# Fitting an antibody Fv to a bacterial HIT domain

This site on a HIT domain from Betaproteobacteria posed a mixed chemical problem. Hydrophobic side chains lay among charged groups and loop backbone, and a binder covering such a surface has to compensate polar groups for the water it displaces. All structures and outcomes described here were model predictions, and none came from an experiment.

Target sequence: MQHHAPSPYLCPFCAIAAGAESDAVVFNDGKAIGVLGLHQKVGNEGHILVMPVGHFENLYELPSELTGHLFLVTQLLARGIKRAFGTDGITVLQNNEPAGDQDVWHAHIHVIPRFTGDQFHARQGAFMPLAERAKLATTIRAALQSAGT

Starting Fv: VH: DVQLQESGPSLVKPSQTLSLTCSVTGDSNIFMSRSWIRKFPGNRLEYMGYVGLLDYTYYNPSLKSRISITRDTSKNQYYLDLNSVTTEDTATYYCANSNFDYWGQGTLVTVSA VL: DIVLTQSPATLSVTPGNSVSLSCRASQSIGSSLHWYQQKSHESPRLLIKYADILESGIPSRFRGRGRGTRFRLSINSVETEDFGMYFCQQNYDLIDTFGGGTKLEIK

Here is the predicted structure of the unmutated complex.
């Protein structure tokens, strides 16, 4: 398989797995992490990323059982986001390679809060500081705990 | 502070089932999966498996037909059952968070007639 | 399974001298390699995570490096409290594995 990451690659998601930006993390079971993305769209705040702790560049390189685990985590977090923000829907997507819109070379699944009429595809995300992402993370964690998991 | 502690018998006879309990206190992360690891007399470590989200388990293939790892989330306890033990299963058994930041104290289990 | 091979099995050192321990993986695991210390009658203690990140509270004389299949743990100016077993561990996939260990002992 062709790799697209530069050599060397300072992977930001490996840094998160090692403890960076822990205030933005909403899920960590030692195998997978759910974290608030750096960029958030106004009106769709609560966009999280689900990723393995190990470095796999894309979907094709994930071991099959880890792939299944990531999607179970995605399901859990989608329910949490829906409860936390009262969404009308959830978009789940996973991008591979530059033509597939991948821009971080560590496999990750997007879980995005959606609302009727939200104009999601017409808007661009903006950087959200860690302190603000931490507030969103607190809300999401609370929703996950109240669900009784 | 996260604390893990193993408990169970220190002596088990060959062909019996080894059963251990890991009790966890002080952990606010309700999603953390927990793993069992053992250390043989020669200081070799072996990862045995874990239990986590939705009671999903992963087991080391070398143990797959003999091992069962379960949990009781209301007690925050994690259990190891290893069936049909032999003297080669003599080891110190540890439980740990699956990112291995916290380990239990370990419990020595001797398998002998 | 990903096999981790540690060498040497035993390393004898006079306190004050520096040492380097080796861990080799049977396949590339990126930076997903972690180092533990285990002293007699104690549980393993995390020293280095993700090849080169020092865990909080660990003395700066410990240093990790490596990527892919070859990793090293260095201890500058070994102190008497450093003697014991050292293990590497990988978490690249769902099934973790450990190296066989290096015993660091007083010369």
């Amino acid at each position: 398989m062709q790799h697209h990451a530069p050599s060397p690659y300072l992977c930001p998601f490996c840094a998160i797995a090692a403890g960076a930006e822990s205030d933005a993390v909403v899920f960590n079971d030692g195998k997978a992490i759910g974290v608030l993305g750096l960029h958030q769209k106004v009106g769709n705040e609560g966009h999280i990323l689900v990723m393995p702790v190990g470095h796999f560049e894309n979907l094709y390189e994930l071991p099959s059982e880890l792939t299944g685990h990531l999607f179970l985590v995605t399901q859990l977090l989608a329910r949490g986001i829906k409860r936390a923000f009262g969404t009308d829907g959830i978009t789940v997507l996973q991008n591979n390679e530059p033509a597939g819109d991948q821009d971080v070379w560590h496999a990750h699944i997007h879980v995005i809060p959606r609302f009727t009429g939200d104009q999601f595809h017409a808007r661009q995300g903006a950087f959200m500081p860690l302190a603000e992402r931490a507030k969103l993370a607190t809300t999401i964690r609370a929703a996950l705990q109240s669900a009784g998991t | 502070d996260v604390q893990l502690q193993e408990s169970g018998p220190s002596l088990v006879k060959p062909s019996q089932t080894l059963s251990l309990t890991c009790s966890v206190t002080g952990d606010s992360n309700i999603f953390m999966s927990r793993s069992w690891i053992r250390k043989f007399p020669g200081n070799r470590l072996e990862y045995m498996g874990y239990v986590g989200l939705l009671d999903y388990t992963y087991y080391n293939p070398s143990l797959k037909s003999r091992i069962s790892i379960t949990r009781d989330t209301s007690k925050n306890q994690y259990y190891l059952d290893l069936n049909s033990v032999t003297t080669e299963d003599t080891a110190t058994y540890y439980c740990a968070n699956s990112n291995f930041d916290y380990w239990g104290q370990g419990t020595l289990v001797t398998v002998s007639a | 399974d990903i096999v981790l091979t540690q060498s040497p099995a035993t390393l004898s050192v006079t306190p004050g001298n520096s040492v380097s321990l080796s861990c080799r993986a049977s396949q590339s695991i990126g930076s997903s390699l972690h180092w533990y210390q285990q002293k007699s009658h104690e549980s393993p203690r995390l020293l280095i995570k993700y090849a080169d990140i020092l865990e909080s509270g660990i003395p700066s004389r410990f240093r990790g490096r490596g990527r892919g299949t070859r990793f090293r743990l260095s201890i500058n100016s070994v102190e008497t409290e450093d003697f014991g077993m050292y293990f590497c561990q990988q978490n690249y996939d769902l099934i973790d594995t450990f190296g066989g260990g290096t015993k660091l002992e007083i010369k």

Binder residues are marked HC (heavy chain) or LC (light chain), and unmarked residues belong to the target. Numbering is sequential along each chain.

## Variant 1

In the presence of HC Tyr58Asn and LC Ser32Gln, predicted binding was greatly diminished. In CDR-H2, the short asparagine lost the ring's contact with Glu65. The CDR-L1 glutamine hydrogen-bonded to the His55 backbone, but LC Tyr92 lost its own bond there.

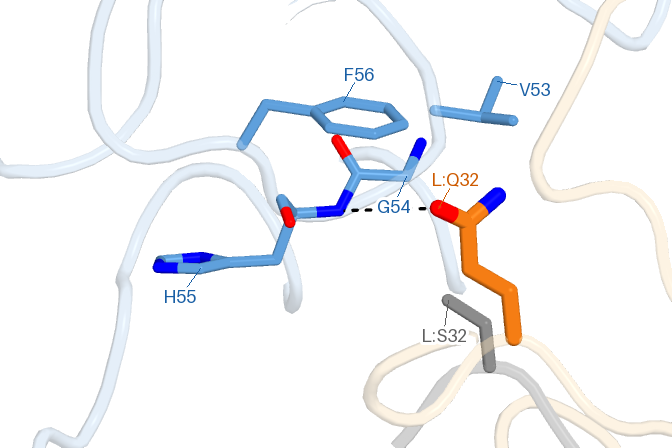
LC Ser32Gln beside Gly54 and His55, with the old side chain gray, the new one orange and target residues blue. These views use one predicted model apiece and draw its polar contacts as dashes; a bond that most other predictions lack is treated as absent in the text.

## Variant 2

After HC Leu53Phe, HC Ser98Val and LC Leu54Arg, the binder was predicted to bind tighter. The CDR-H2 phenylalanine kept Phe27 and Leu76 and added Leu72 and Val73, plausibly filling this hydrophobic patch better. The CDR-H3 valine settled against Gly30, while the arginine made no lasting contact. All three swaps entered the parent sequence.

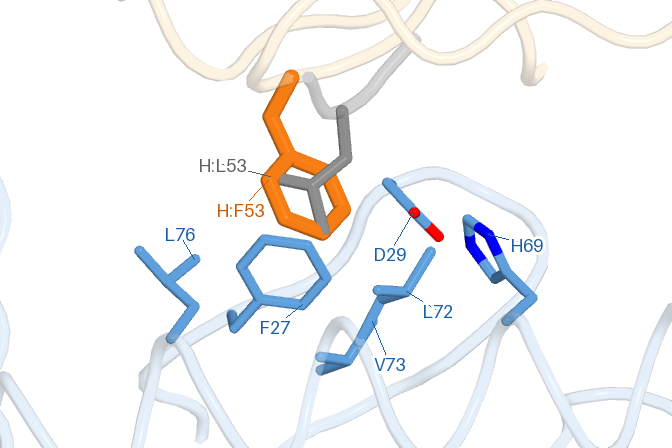
HC Leu53Phe with Phe27, Leu72, Val73 and Leu76.

## Variant 3

HC Leu54Phe with LC Asp93Gly appeared to impair modelled binding severely. The phenylalanine gained contact with Leu76, but the CDR-L3 glycine lost Pro63, keeping only a backbone hydrogen bond to Lys31. Glycine may also have loosened the loop.

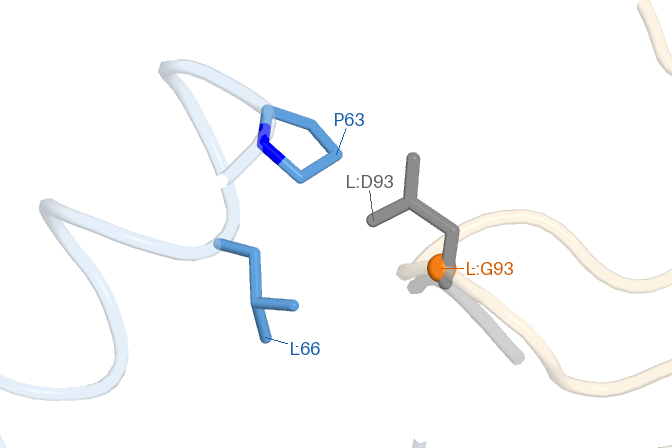
LC Asp93Gly near Pro63 and Leu66.

## Variant 4

With HC Ser33Gly and LC Asp93Gly present, predicted binding was diminished. HC Gly33, in CDR-H1, gained a backbone-to-backbone hydrogen bond with Asp29. That apparently did not offset LC Gly93 losing Pro63 and the Lys31 bond, and LC Tyr92 leaving Gly54.

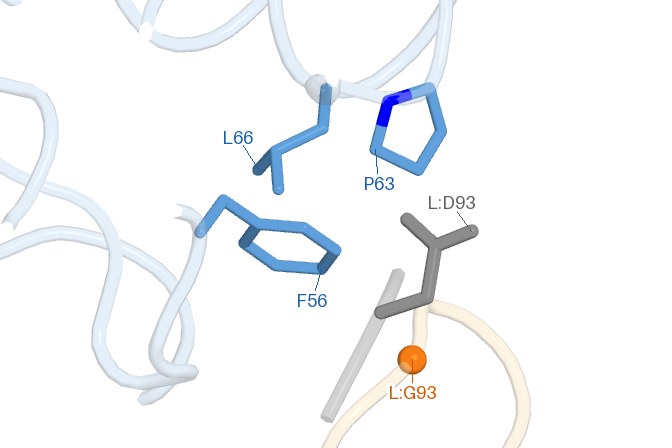
LC Asp93Gly with Phe56, Pro63 and Leu66.

## Variant 5

After LC Tyr50Leu and LC Leu94Ile, the binder was expected to bind far more loosely. The CDR-L2 leucine missed Ala17 and Ala18, where the ring had rested. The isoleucine stopped packing against Lys31, and LC Tyr92 left Gly54 and His55 for Pro63, suggesting a rearranged CDR-L3.

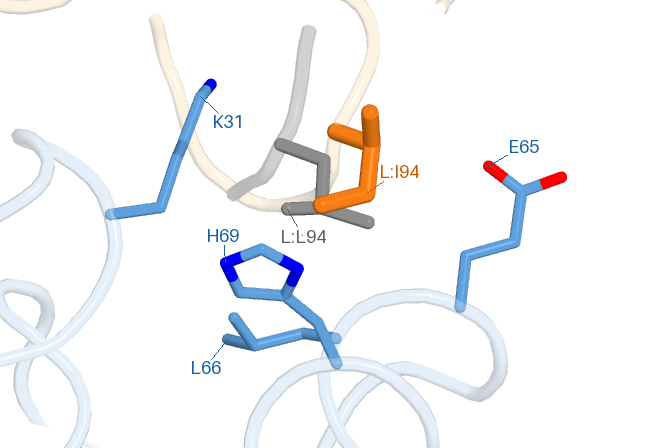
LC Leu94Ile among Lys31, Glu65, Leu66 and His69.

## Variant 6

HC Phe53Lys, HC Val98Tyr and LC Asp93Lys together sharply impaired predicted binding. The complex could not be modelled reliably, leaving the new contacts unknown. Placing a charge where phenylalanine had covered the hydrophobic patch was one plausible cost.

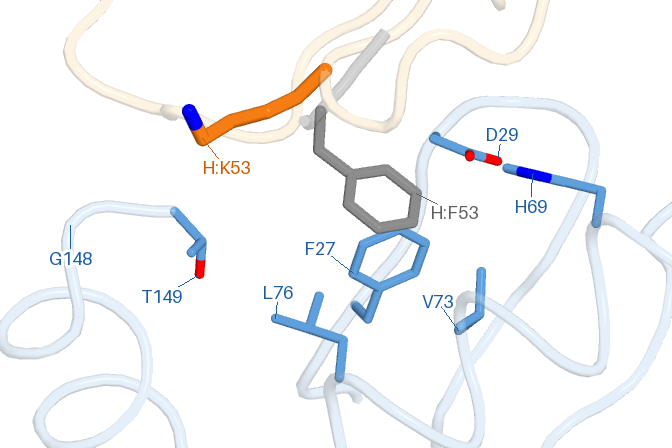
HC Phe53Lys with Phe27, Val73 and Leu76.

## Variant 7

In the presence of HC Tyr56Ser and LC Leu94Phe, computed binding was much weaker. The CDR-H2 serine no longer reached Leu72. The phenylalanine lost Glu65, and LC Tyr92 came away from Gly54 and His55, perhaps because the added bulk shifted CDR-L3.

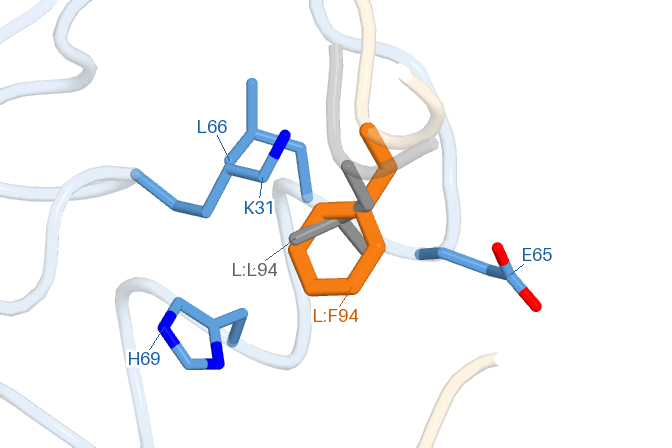
LC Leu94Phe among Lys31, Glu65, Leu66 and His69.

## Variant 8

After HC Phe31Lys and LC Asn91Trp, much looser binding was predicted, with no dependable placement of the Fv. The CDR-H1 phenylalanine had lain against Leu76 and Leu144, poor partners for a charge. The asparagine had only grazed Gly30, Lys31 and Val53, and tryptophan may not have fitted.

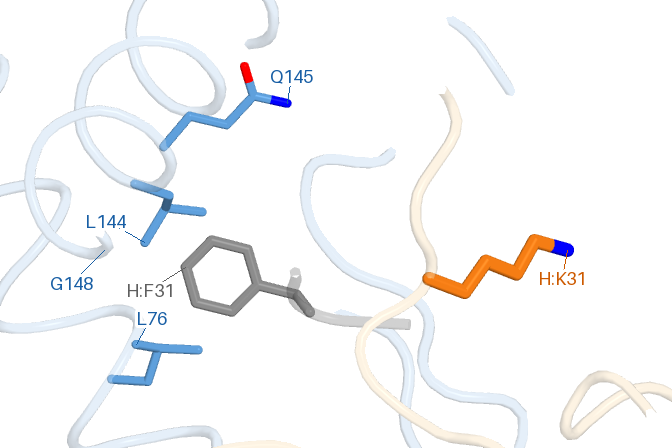
HC Phe31Lys laid onto the parent's pose, near Leu76 and Leu144.

## Variant 9

LC Ser32Val with LC Tyr92Leu appeared to have little effect on predicted binding. The valine stayed peripheral. The leucine kept Gly54 and Phe56 but lost His55, hydrogen bond included, while LC Tyr50 gained a possibly compensating bond to the Ala17 backbone. Neither swap was kept.

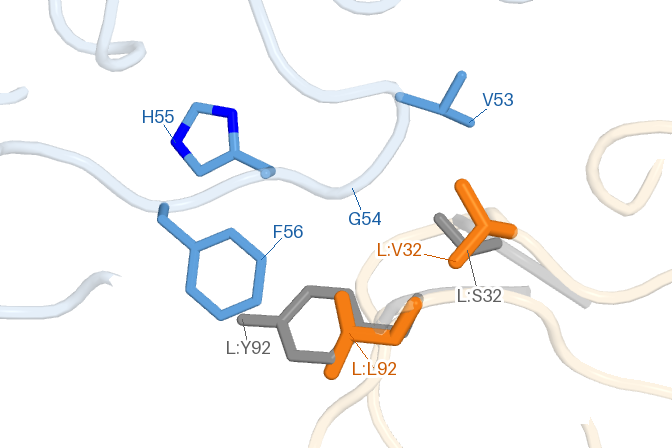
LC Tyr92Leu and LC Ser32Val along Val53 to Phe56.

## Variant 10

In the presence of HC Val98Thr and LC Gly30Ser, predicted binding was enhanced. Threonine, shaped like valine but polar, kept Gly30 and added Lys31. The CDR-L1 serine reached His55, which glycine had not. Either could have helped, and both joined the parent sequence.

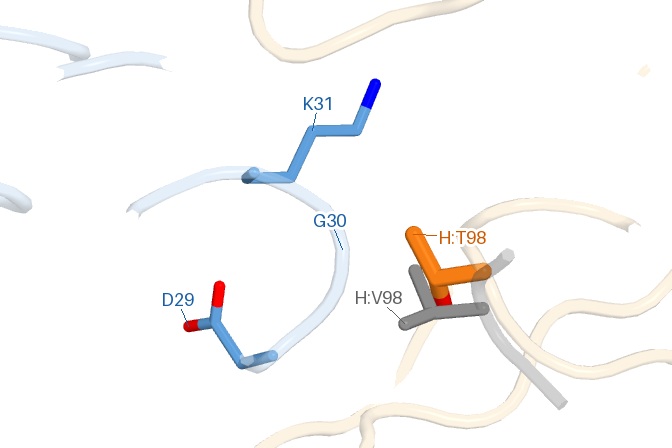
HC Val98Thr beside Asp29, Gly30 and Lys31.

## Variant 11

After LC Tyr92Ser and LC Leu94Phe, the binder was predicted to bind more loosely. Serine only brushed the loop that tyrosine had covered from Gly54 to Phe56. Phenylalanine kept leucine's partners, but HC Phe53 lost Leu72 and HC Tyr58 lost His69.

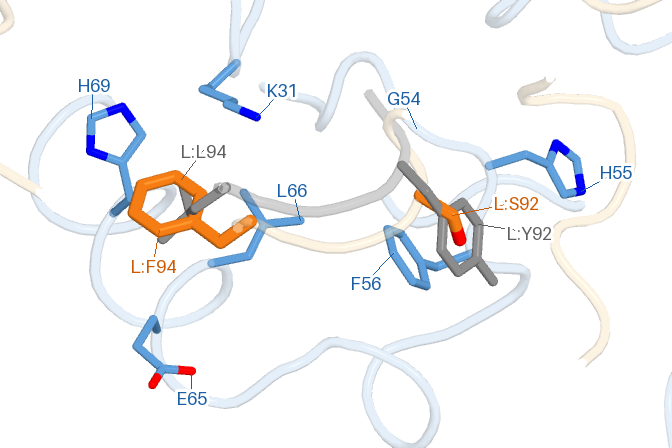
LC Leu94Phe and LC Tyr92Ser with Lys31, His55, Phe56 and Leu66.

## Variant 12

HC Ile30Val with HC Phe31Trp left modelled binding about the same. Tryptophan met Phe27, Leu76 and Leu144 just as phenylalanine had, suggesting that either ring could serve. Valine drew back from Gln145. The parent sequence was retained.

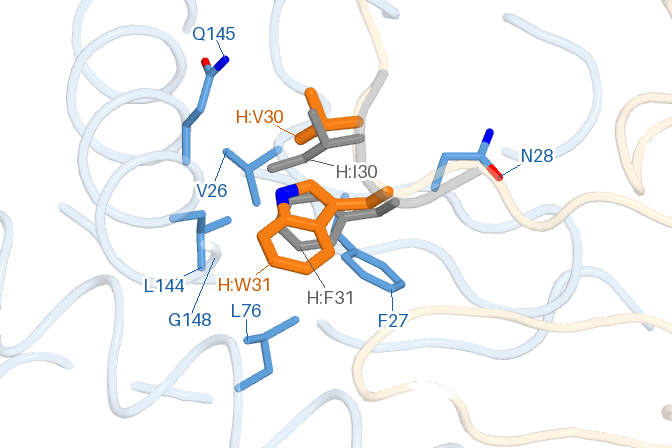
HC Phe31Trp and HC Ile30Val near Phe27, Leu76, Leu144 and Gln145.

## Variant 13

With HC Phe53Trp, HC Tyr56Ala and LC Ile53Leu present, predicted binding was diminished. Tryptophan held the hydrophobic patch and hydrogen-bonded to Asp29, but neither the alanine nor the leucine engaged the target. HC Tyr50, HC Tyr58 and HC Thr98 lost packing, and LC Asp93 approached the like-charged Glu65. These shifts may have outweighed the gains.

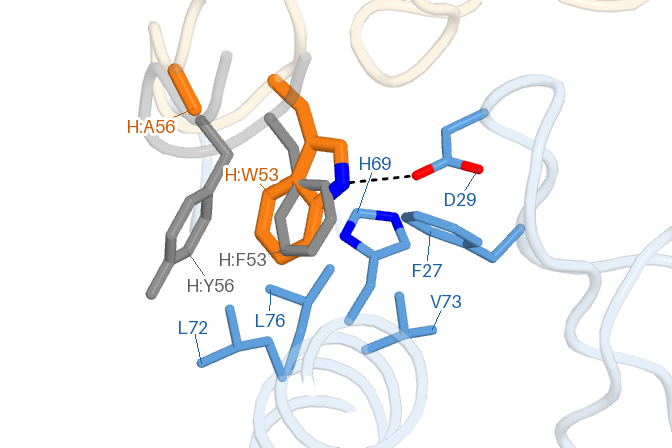
HC Phe53Trp and HC Tyr56Ala with Phe27, Asp29, Leu72 and Leu76.

## Variant 14

After HC Tyr58Asn, LC Ile53Met and LC Asp96Ser, far looser binding was expected, and the binding geometry became uncertain. The swaps removed the tyrosine that hydrogen-bonded to His69 and the aspartate that formed a salt bridge with Lys31. Both losses were plausible causes.

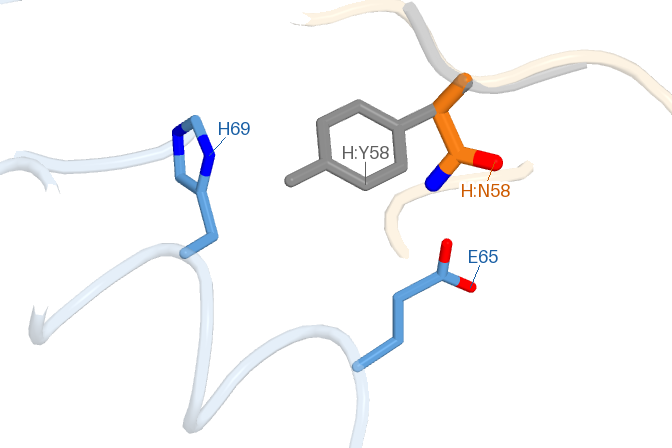
HC Tyr58Asn laid onto the parent's pose, near Glu65 and His69.

## Variant 15

HC Tyr50Phe, LC Tyr50Lys and LC Asp96Met appeared to impair computed binding heavily, and no trustworthy complex emerged. In the parent, HC Tyr50 had leaned on Lys31 and LC Tyr50 on Ala17 and Ala18. Lysine probably suited those alanines poorly, and methionine could not preserve the Lys31 salt bridge.

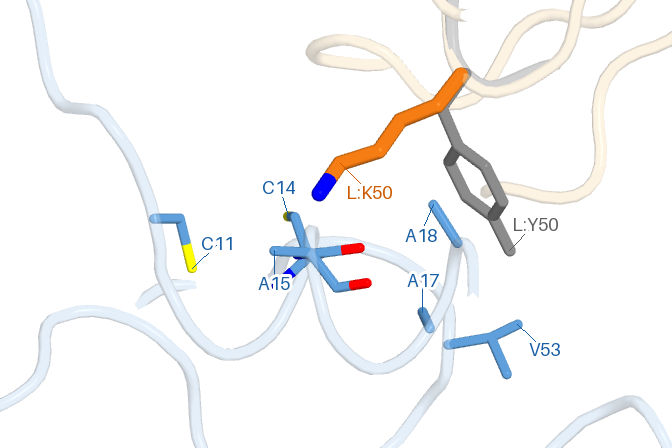
LC Tyr50Lys laid onto the parent's pose, near Ala17 and Ala18.

## Variant 16

In the presence of HC Tyr56Ile and LC Ile53Val, predicted binding was enhanced. Their own contacts did not explain this: the isoleucine only skimmed His69 and Leu72, and the valine Ala18. The benefit may have been indirect, as HC Tyr50 gained hydrogen bonds to the Asp29 side chain and backbone, although HC Thr98 and LC Asp93 lost contacts with Lys31. Both swaps entered the parent sequence.

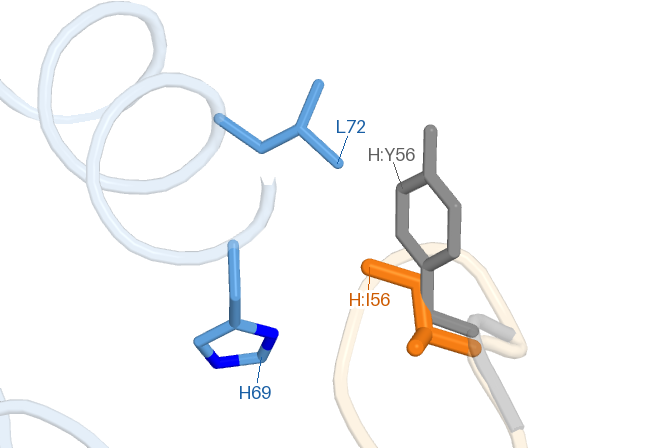
HC Tyr56Ile beside His69 and Leu72.

## Variant 17

After HC Gly52Ser and LC Asp93Gly, the binder was predicted to bind far more loosely. The CDR-H2 serine scarcely reached His69, and the glycine traded Pro63 for a backbone bond to Lys31. CDR-H1 picked up new contacts, but HC Ser33 and HC Tyr50 lost their hydrogen bonds to Asp29.

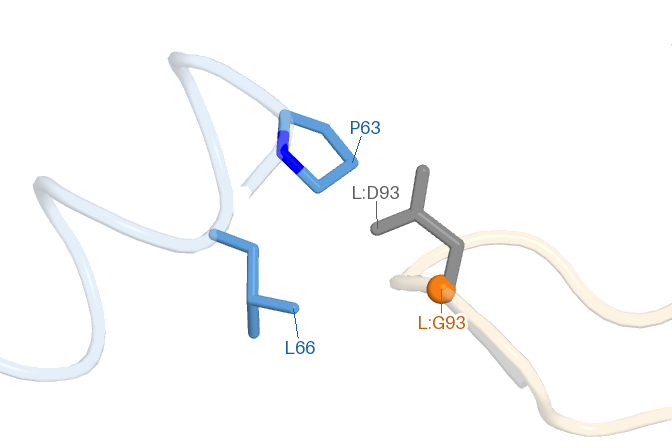
LC Asp93Gly beside Pro63 and Leu66.

## What the predictions favored

Variant 16 was the best design, with predicted binding far better than at the start. It carried HC Leu53Phe, HC Tyr56Ile, HC Ser98Thr, LC Gly30Ser, LC Ile53Val and LC Leu54Arg.

Final Fv: VH: DVQLQESGPSLVKPSQTLSLTCSVTGDSNIFMSRSWIRKFPGNRLEYMGYVGFLDITYYNPSLKSRISITRDTSKNQYYLDLNSVTTEDTATYYCANTNFDYWGQGTLVTVSA VL: DIVLTQSPATLSVTPGNSVSLSCRASQSISSSLHWYQQKSHESPRLLIKYADVRESGIPSRFRGRGRGTRFRLSINSVETEDFGMYFCQQNYDLIDTFGGGTKLEIK

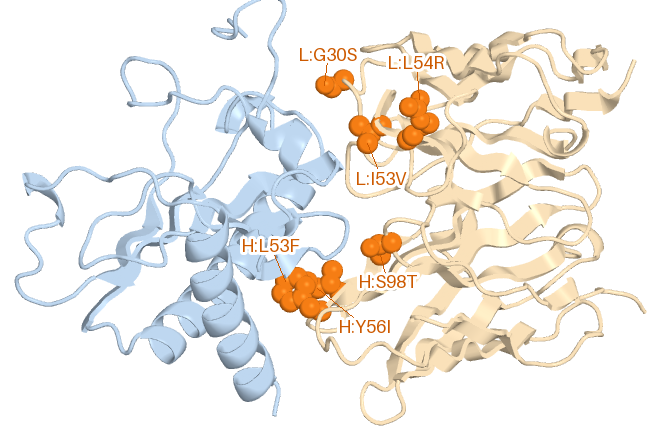
The final complex, with the target pale blue, the binder pale orange and side chains changed from the start as orange spheres.

Because swaps always came in groups, preferences at single positions remained inferences. The predictions favored aromatic rings at HC 31 and HC 53, over the hydrophobic surface of Phe27, Leu72, Val73, Leu76 and Leu144. Beside them they favored hydroxyl-bearing residues, with HC Ser33, HC Tyr50 and HC Thr98 hydrogen-bonding to Asp29, and HC Tyr58 to His69.

On the light chain, they favored LC Tyr50 over Ala17 and Ala18, LC Ser30 against His55, and a sizeable side chain such as tyrosine or leucine at LC 92. The rest of the CDR-L3 interface fared best unchanged, with LC Asp93 on Pro63, LC Leu94 between Lys31 and the neighbouring helix, and LC Asp96 paired with Lys31.

The predictions disfavored every variant that put lysine in place of an interface ring, glycine at LC 93, isoleucine or phenylalanine at LC 94, a neutral residue at LC 96 or asparagine at HC 58. A new hydrogen bond or hydrophobic contact was often not enough when established ones were lost.